Side-chain swaps in a nanobody against formate dehydrogenase

Target, a formate dehydrogenase from Ornithinimicrobiaceae (possibly a single domain): MGEDIARAMAHHPPQRAAEEIATHIRKFWDPRMRSSIVGRVEAGEPMDDLLRAGVQLYRQGEIDRAEVAEPSGG

Starting nanobody, 121 residues: QWQLVESGGGLVQAGGSLRLSCTASGFTRRPIFTGWYRQTAGNEREWVALILSLQSTLYADSVKGRFTISRDNAKNTVYLQMNSLKPEDTAVYYCTAIILNAATDRLYNYWGQGTPVTVSS

Computed backbone of the complex, before any changes:
């Protein structure tokens, strides 16, 4: 599923492909799927390079949003 | 103020090697991608190699097997080892740091000044 999106994006710059993959995961994957793929990346499991980049970007986006949602001065 | 300082470019004969360096400082957010693009006259910048925060690497097909990107976190420096250089690799090489703006879900590229590489036939 995520690998199908990565394959479709192979003709684009990897920065753009990673954005599209991350957005797709955030918008369309259920929480169990999202946790599973993040866990696979953290465990170092083999996967498509663009898919891995997209998952890492998705994960960082979630971290950053959680930090903004916390009360912080800046 | 943030800085990206590139070095290592120059003139080399085909088949030769060069190592580019890029040292980053002053960024308020950790970049998610760091790496290299290149630009030839009359063309848009094209990606060459990127490295992610977990040491994952991405390479353009035209450089796979010849170029290697690496990072030294202690020095906040990214390297591009370029082997088996070809005249087609002639370009200005730009270091880039790519930062996620979570408020907009967009990636933003920050660029070094560029370092010229010329590969003579």
């Amino acid at each position: 599923m995520g690998e199908d999106i990565a394959r479709a994006m192979a003709h684009h710059p990897p920065q753009r492909a990673a954005e599209e993959i991350a957005t797709h995961i955030r918008k369309f994957w259920d929480p169990r799927m999202r946790s599973s793929i993040v866990g696979r990346v953290e465990a170092g499991e083999p996967m498509d390079d663009l898919l891995r980049a997209g998952v890492q970007l998705y994960r960082q986006g979630e971290i950053d949003r959680a930090e903004v949602a916390e009360p912080s001065g800046g | 103020q943030w800085q990206l300082v590139e070095s290592g470019g120059g003139l080399v004969q085909a088949g030769g090697s060069l190592r580019l360096s890029c040292t980053a400082s002053g960024f308020t957010r950790r970049p998610i991608f760091t790496g290299w693009y290149r630009q030839t006259a009359g063309n848009e910048r094209e990606w060459v190699a990127l490295i992610l925060s977990l040491q994952s690497t991405l390479y353009a097909d035209s450089v796979k097997g010849r170029f290697t990107i690496s990072r030294d976190n202690a020095k906040n420096t990214v390297y591009l080892q370029m082997n088996s250089l070809k005249p087609e690799d002639t370009a200005v090489y730009y270091c880039t740091a790519i930062i996620l703006n979570a408020a907009t879900d967009r990636l933003y590229n920050y660029w070094g000044q560029g370092t010229p590489v010329t590969v003579s036939s």

The site was mostly helical. Its nonpolar part included target Pro14, Ala18, Ala22, Leu50, Ala53 and Leu57, accompanied by glutamines 15, 56 and 60 and charged residues such as Glu19, Arg26, Asp64 and Arg65. All three CDRs and some framework residues of the nanobody met it.

Every structure and change in binding here was computed, not measured. Numbering is sequential along each chain, without an antibody scheme, and residues below belong to the binder unless marked as the target's. Each design was built on and compared with the best so far, called the parent.

The first design combined Leu54→Gly in CDR2 with Ile98→Leu in CDR3. Leu54 had rested against target Gln56, and Ile98 against target Gln15. Following these swaps, predicted binding was sharply reduced, and no reliable complex emerged. Glycine removes a packing side chain and loosens the backbone, but either swap could have contributed.

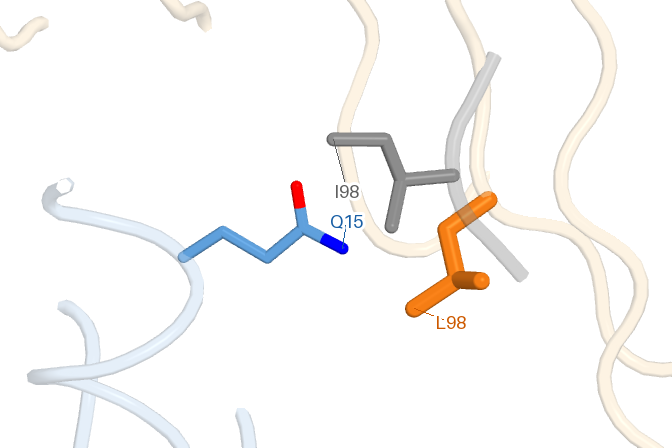
Ile98→Leu beside target Gln15, overlaid on the parent's pose, with the old side chain gray, the new one orange and target residues blue. Only one of the repeated predictions is pictured each time, with dashes for its possible hydrogen bonds; the text goes by what most predictions agree on, which may be fewer bonds.

The second design paired Phe33→Tyr in CDR1 with Ser56→Asn in CDR2. Phe33 had lain on target Ala18 and Ala53, and Ser56 against target Arg52. With both applied, modelled binding went down and the binder's placement became uncertain. Alanine side chains offer a tyrosine hydroxyl no partner, which may have mattered, as might the larger asparagine.

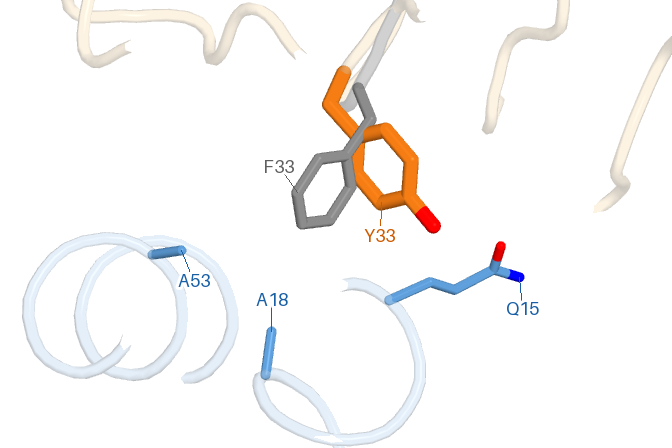
Phe33→Tyr on the parent's pose, with target Gln15, Ala18 and Ala53.

Next came Ala102→Phe and Asp105→Ile, both in CDR3. Ala102 had grazed target Gly61, Asp64 and Arg65, while Asp105 had formed salt bridges with target Arg26 and Arg65. The predicted effect was unfavorable, with no dependable pose. Lost charge pairing and a bulky ring among charged residues were both plausible costs.

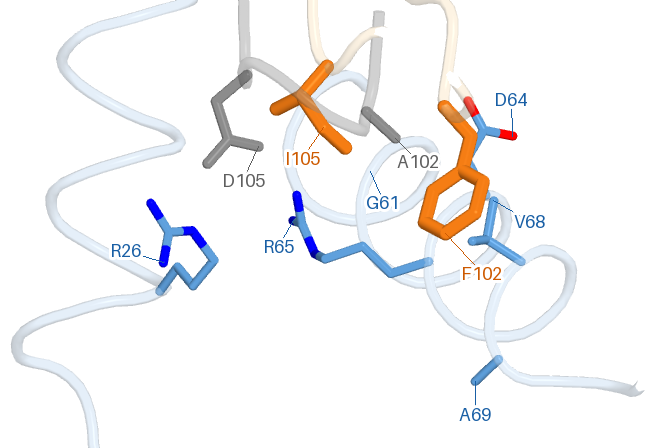
Ala102→Phe and Asp105→Ile on the parent's pose, near target Arg26, Gly61, Asp64 and Arg65.

Asp105→Leu alone then replaced the same partner of target Arg26 and Arg65. The predicted outcome was a loss of affinity, again without a settled complex. In this parent's loop, leucine apparently could not repay the lost salt bridges.

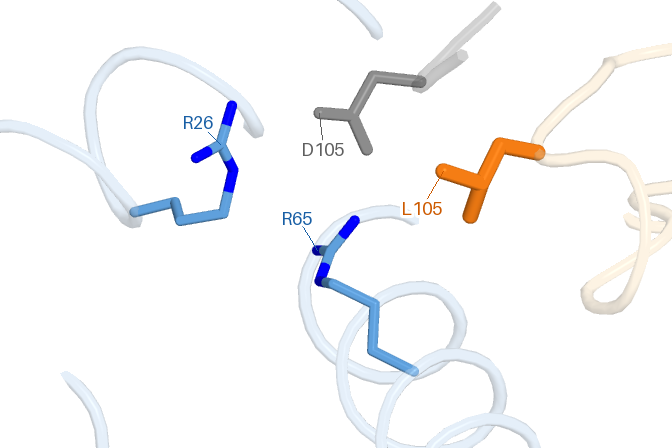
Asp105→Leu on the parent's pose, with target Arg26 and Arg65.

Leu100→Asp changed a CDR3 residue that had packed against target Leu57 and Gln60. This variant was expected to bind far more weakly than the parent, and it could not be placed reliably. A short, charged side chain probably lost the hydrophobic contact and would be costly to strip of water beside a leucine.

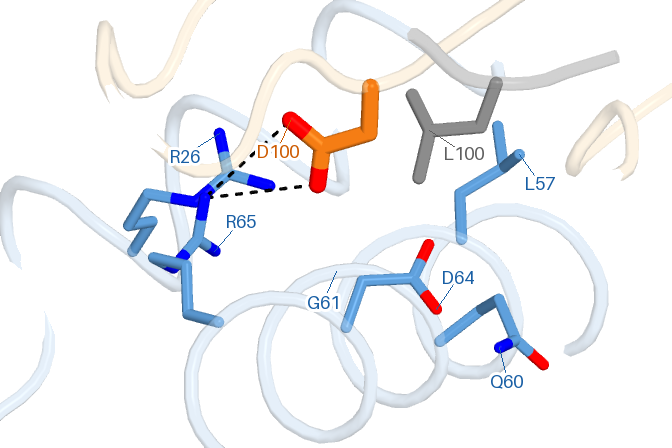
Leu100→Asp with surrounding target residues, including Leu57, Gln60 and Asp64.

Ile98→Leu returned by itself, at the contact with target Gln15. Following this swap, computed binding was reduced and the pose was unresolved. The two residues are isomers, so isoleucine's branching near the backbone probably mattered. The larger loss in the first design suggested that Leu54→Gly had added a cost there.

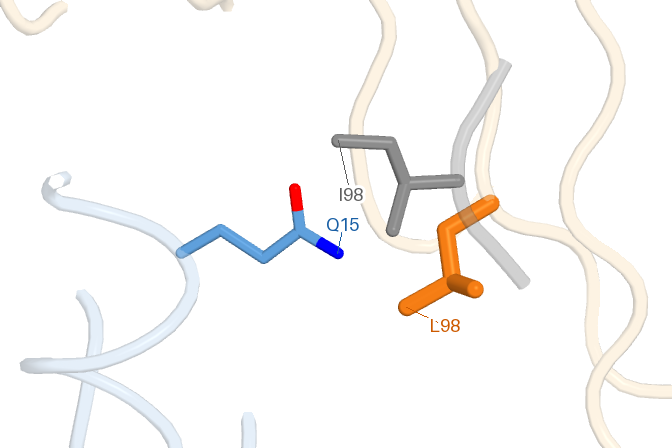
Ile98→Leu alone on the parent's pose, next to target Gln15.

Ala102→Ser added a hydroxyl where alanine had only brushed target Gly61, Asp64 and Arg65. With it applied, predicted binding went up, and this design became the parent. Ser102 sat against target Asp64 and made a backbone hydrogen bond with target Arg65. A small polar residue likely suited this charged stretch without crowding it.

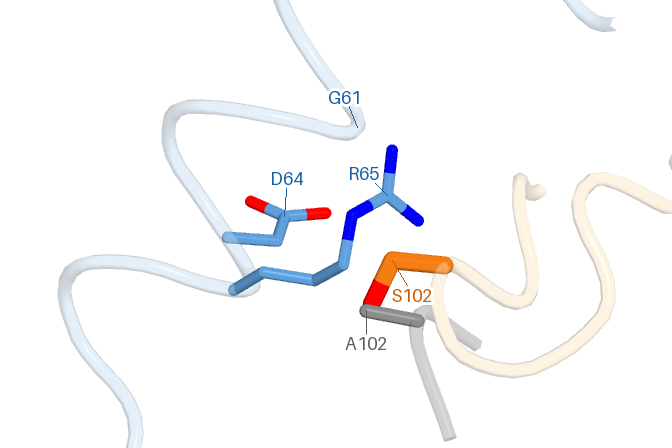
Ala102→Ser beside target Gly61, Asp64 and Arg65.

Leu100→Ile and Asp105→Glu were tried together. The leucine had contacted target Leu57 and Gln60, and the aspartate target Arg26 and Arg65. Their computed effect was strongly unfavorable, leaving no trustworthy pose. Both swaps preserved chemical class, which pointed to branching or reach as the problem at one or both positions.

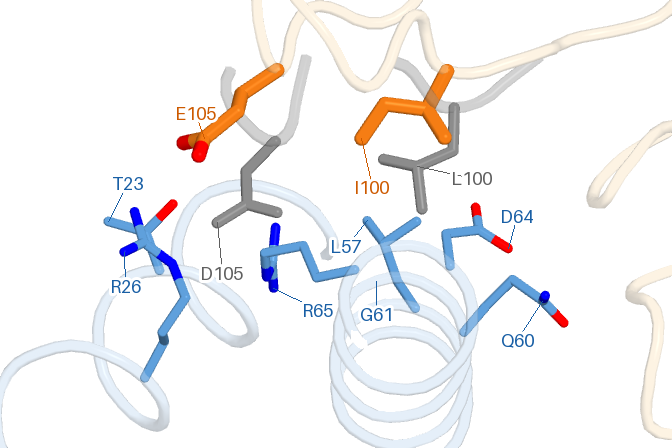
Leu100→Ile and Asp105→Glu on the parent's pose, near target Arg26, Leu57, Gln60 and Arg65.

Another design carried Ile32→Pro in CDR1 with Leu107→Val and Asn109→Tyr in CDR3. Ile32 had touched target Leu57 and Gln60. Leu107 had lain against target Gln15, Glu19 and Leu57, with a backbone hydrogen bond to that glutamate, and Asn109 had hydrogen-bonded to target Gln15. The prediction was a large loss of affinity, with no clear docking. Proline may have distorted CDR1, or valine fallen short of leucine's contacts, but the effects could not be separated.

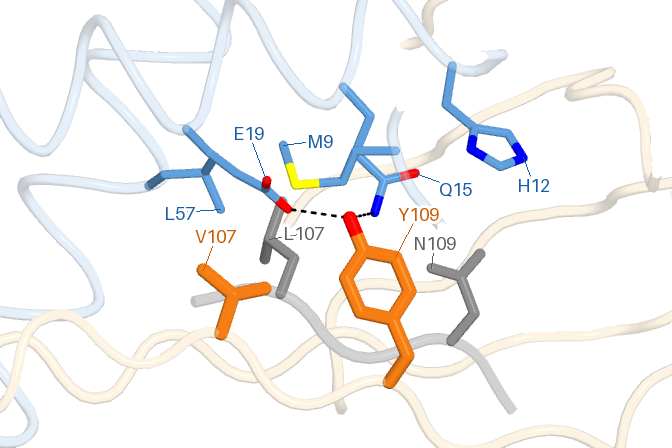
Leu107→Val and Asn109→Tyr near target Gln15, Glu19 and Leu57.

Arg106→Tyr and Leu107→Ile altered CDR3 neighbors. Arg106 had made only glancing contact with target Glu19, while Leu107 had spanned target Gln15, Glu19 and Leu57. Expected binding was much weaker than the parent's, and no convincing complex formed in the model. Removing a positive charge near the glutamate and reshaping a well-packed leucine were both possible causes.

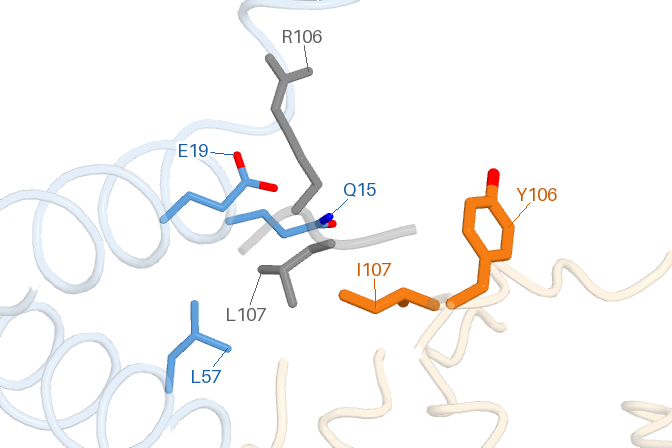
Arg106→Tyr and Leu107→Ile on the parent's pose, with target Gln15, Glu19 and Leu57.

Ala103→Arg changed a CDR3 position with no consistent target contact. Following the swap, predicted binding was essentially unaltered, and the parent was kept. The arginine found no lasting partner either, so it presumably stayed in solvent.

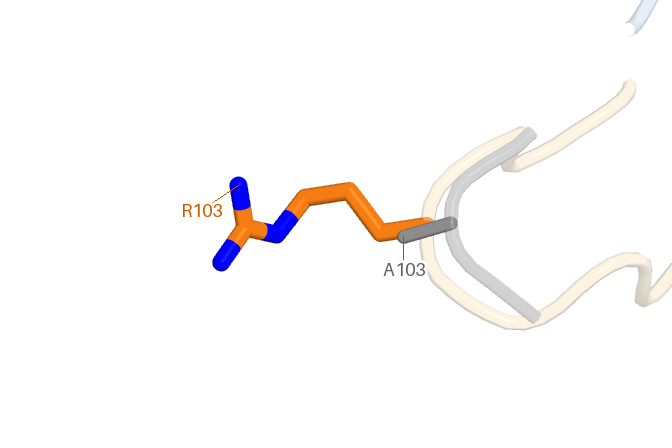
Ala103→Arg, with no target residue near enough to draw.

Thr34→Met in CDR1 was then combined with Ala103→Arg and Asp105→Leu. Neither Thr34 nor Ala103 had steadily touched the target, whereas Asp105 had paired with target Arg26 and Arg65. With all three applied, modelled binding went up greatly, and this became the parent.

Leu105 now packed against target Ala22, Arg26 and Leu57. Arg103 and Ser102 made backbone hydrogen bonds with target Arg26, and Ser102 met target Gly61 while losing its bond to target Arg65. Arg29 gained a salt bridge to target Asp64. The loop seemed to have resettled, trading charge pairing for nonpolar packing and backbone bonds. Since Asp105→Leu alone had hurt the starting design and Ala103→Arg alone had been neutral, the gain probably depended on context, possibly including Ser102. Met34 made no steady target contact, so any contribution from it was likely indirect.

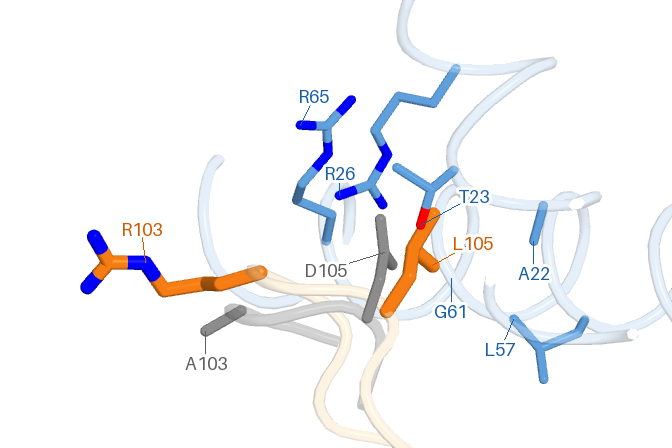
Asp105→Leu and Ala103→Arg near target Ala22, Arg26, Leu57 and Arg65.

Arg106→Ser replaced an arginine that, in this parent, formed a salt bridge with target Glu19. The predicted effect was strongly unfavorable. Serine scarcely reached the glutamate, although binder Leu50 picked up a contact with target Pro14. Losing the long, positive side chain was the likely cost.

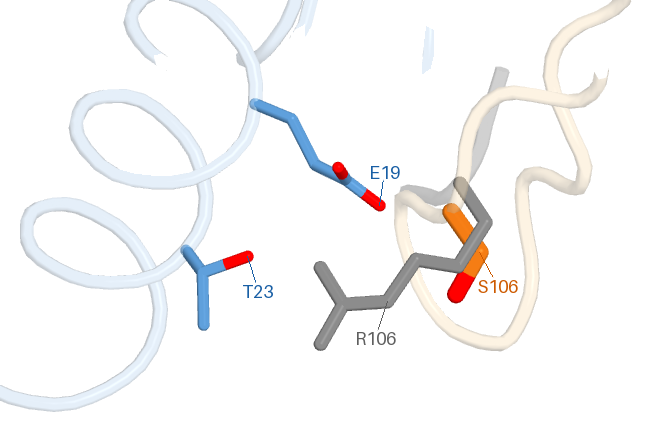
Arg106→Ser with target Glu19 and Thr23.

Arg29→Leu, Phe33→His and Arg106→Asp came together. Arg29, in CDR1, had paired with target Asp64 and Arg106 with target Glu19, while Phe33 had lightly touched target Ala18, Ala53 and Leu57. The computed outcome was a large loss of affinity, and the binder docked differently. Leu29 had no steady partner, His33 skimmed target Ile21 and Leu51, and Asp106 skimmed target Arg40. Removing the salt bridges and putting an acid near target Glu19 may have destabilized the original pose, though histidine's share was unknown.

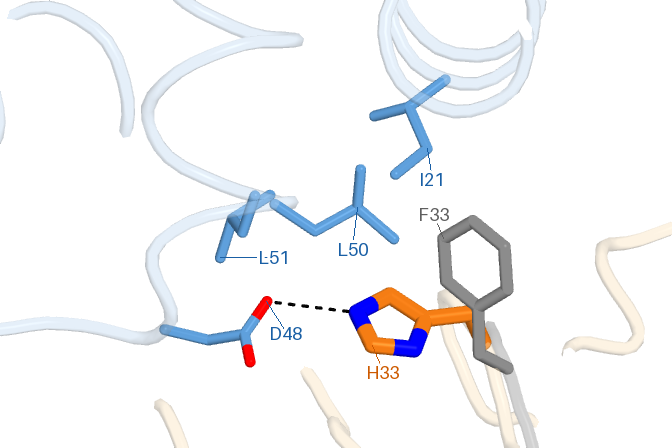
Phe33→His with the parent overlaid on the new pose, near target Ile21, Asp48, Leu50 and Leu51.

Ile32→Ala was paired with Arg103→Trp. Ile32 had leaned on target Gln60, and Arg103 had made a backbone hydrogen bond with target Arg26. This variant was expected to bind more strongly than the parent, and it took over that role.

Trp103 kept the backbone bond and lay against target Arg65, while Ala32 just brushed target Leu57. In CDR2, Leu52 gained packing with target Leu57, Ser53 a hydrogen bond to target Gln60, and Leu54 a backbone hydrogen bond with target Gln56. Arg29's bridge to target Asp64 and Leu107's backbone bond to target Glu19 were lost. An indole ring packs well along arginine, and the smaller alanine may have let CDR2 settle closer, but neither swap was tested alone.

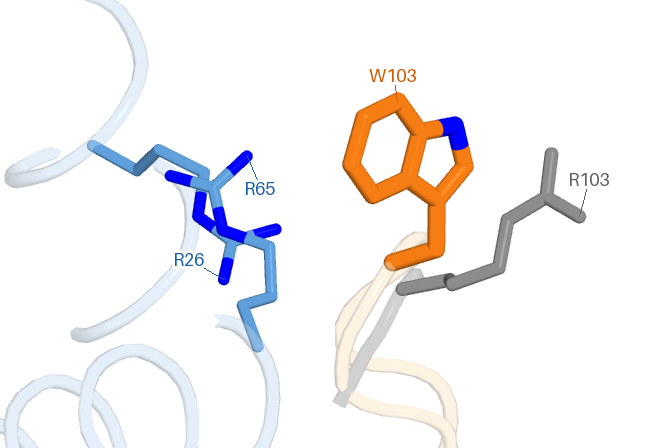
Arg103→Trp with target Arg26 and Arg65.

Asn109→Tyr was next tried alone, where asparagine had hydrogen-bonded to target Gln15. Following the swap, predicted binding was reduced. Tyrosine still hydrogen-bonded to that glutamine and also packed against it, and Arg29 regained its bridge to target Asp64, so the contacts did not explain the loss.

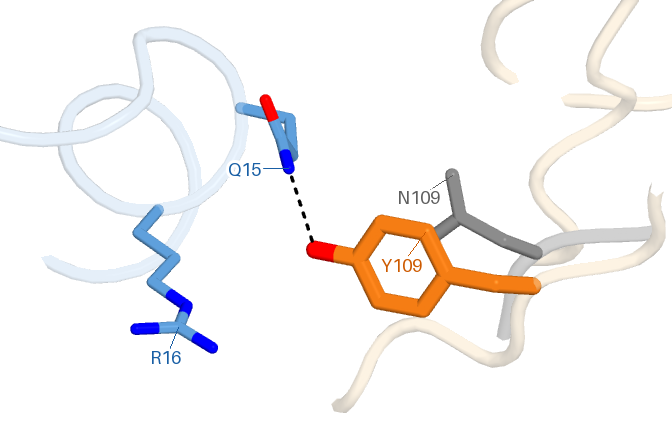
Asn109→Tyr beside target Gln15 and Arg16.

Arg106→Trp replaced an arginine that by now only grazed target Glu19. With it applied, computed binding went down steeply, and no pose was well supported. So light a contact hardly accounted for this, but every design lacking Arg106 had fared badly, suggesting a role in charge attraction or loop shape.

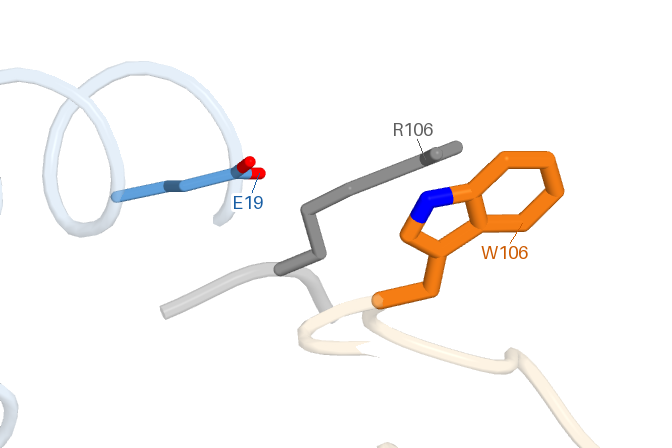
Arg106→Trp on the parent's pose, beside target Glu19.

Ser56→Val changed a residue that had touched target Arg52 and hydrogen-bonded to target Gln56 through both backbone and side chain. The modelled effect on binding was unfavorable. Valine packed against target Arg52, Ala53 and Gln56 without those bonds. Leu107 recovered its backbone bond to target Glu19, but Phe33 and Leu52 came off target Leu57, and Ser53 lost its bond to target Gln60. Serine's small size and hydroxyl probably helped seat CDR2.

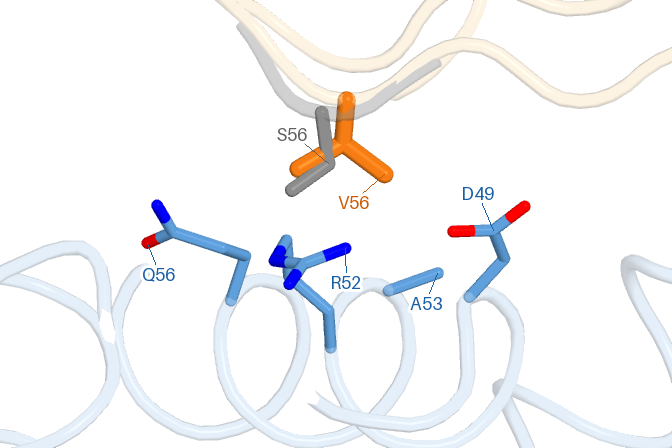
Ser56→Val with target Asp49, Arg52, Ala53 and Gln56.

Leu58→His in CDR2 was combined with Leu105→Gln. Leu58 had nestled among target Pro14, Asp49, Leu50 and Ala53, and Leu105 against target Ala22 and Arg26. The predicted outcome was a large loss of affinity, with no reliable placement. Both swaps put polar groups into largely nonpolar contacts, and either may have been responsible.

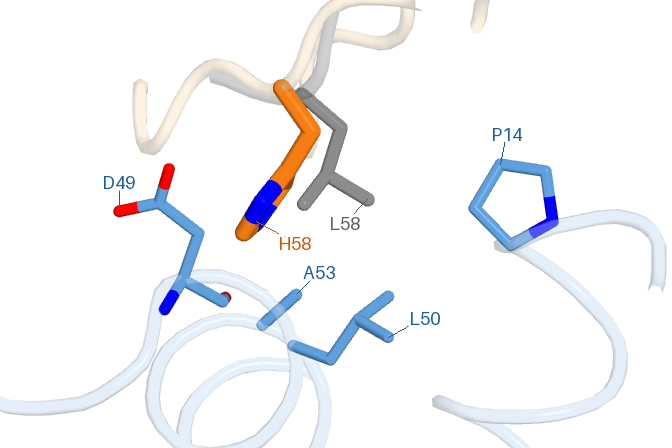
Leu58→His on the parent's pose, among target Pro14, Asp49, Leu50 and Ala53.

The best design overall carried Ile32→Ala, Thr34→Met, Ala102→Ser, Ala103→Trp and Asp105→Leu relative to the start. It was predicted to bind far better than the start, with a confidently modelled interface.

Its sequence: QWQLVESGGGLVQAGGSLRLSCTASGFTRRPAFMGWYRQTAGNEREWVALILSLQSTLYADSVKGRFTISRDNAKNTVYLQMNSLKPEDTAVYYCTAIILNSWTLRLYNYWGQGTPVTVSS

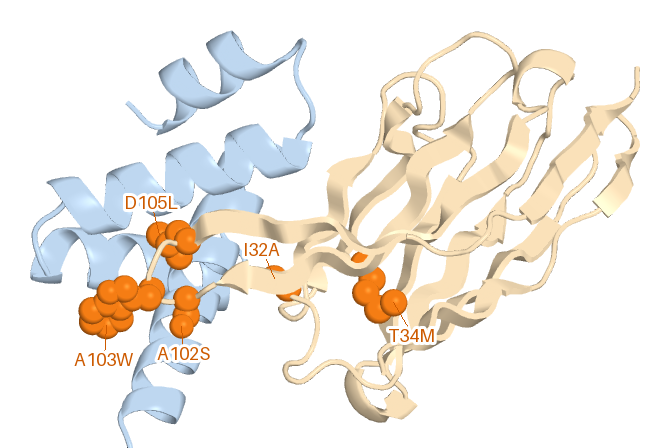
The whole final complex, with the target pale blue, the binder pale orange and side chains that differ from the start as orange spheres.

Against this target, the predictions favored closely fitted nonpolar side chains across the helices. Trp47 and Leu58 covered target Pro14, while Phe33, Leu52, Leu100 and Leu107 gathered around target Leu57. The target's glutamines took both packing and hydrogen bonds: Ile98, Tyr37 and Asn109 met target Gln15, Leu54 and Ser56 met target Gln56, and Ser53 met target Gln60.

Near target Arg26 and Arg65, the favored arrangement was a small polar Ser102, an aromatic Trp103 and an aliphatic Leu105, with backbone hydrogen bonds holding target Arg26. These are best treated as a set with Met34 and Ala32, because only the serine showed a predicted gain alone. The predictions also favored keeping Arg106 near target Glu19, and Arg29 ended up paired with target Glu67.

They argued against charged or polar replacements for the packing leucines, larger residues at position 56, tyrosine at 109 and every tested replacement of Arg106. Even exchanging isoleucine for leucine at 98 weakened predicted binding, so the shape of a side chain deserved as much attention as its chemistry.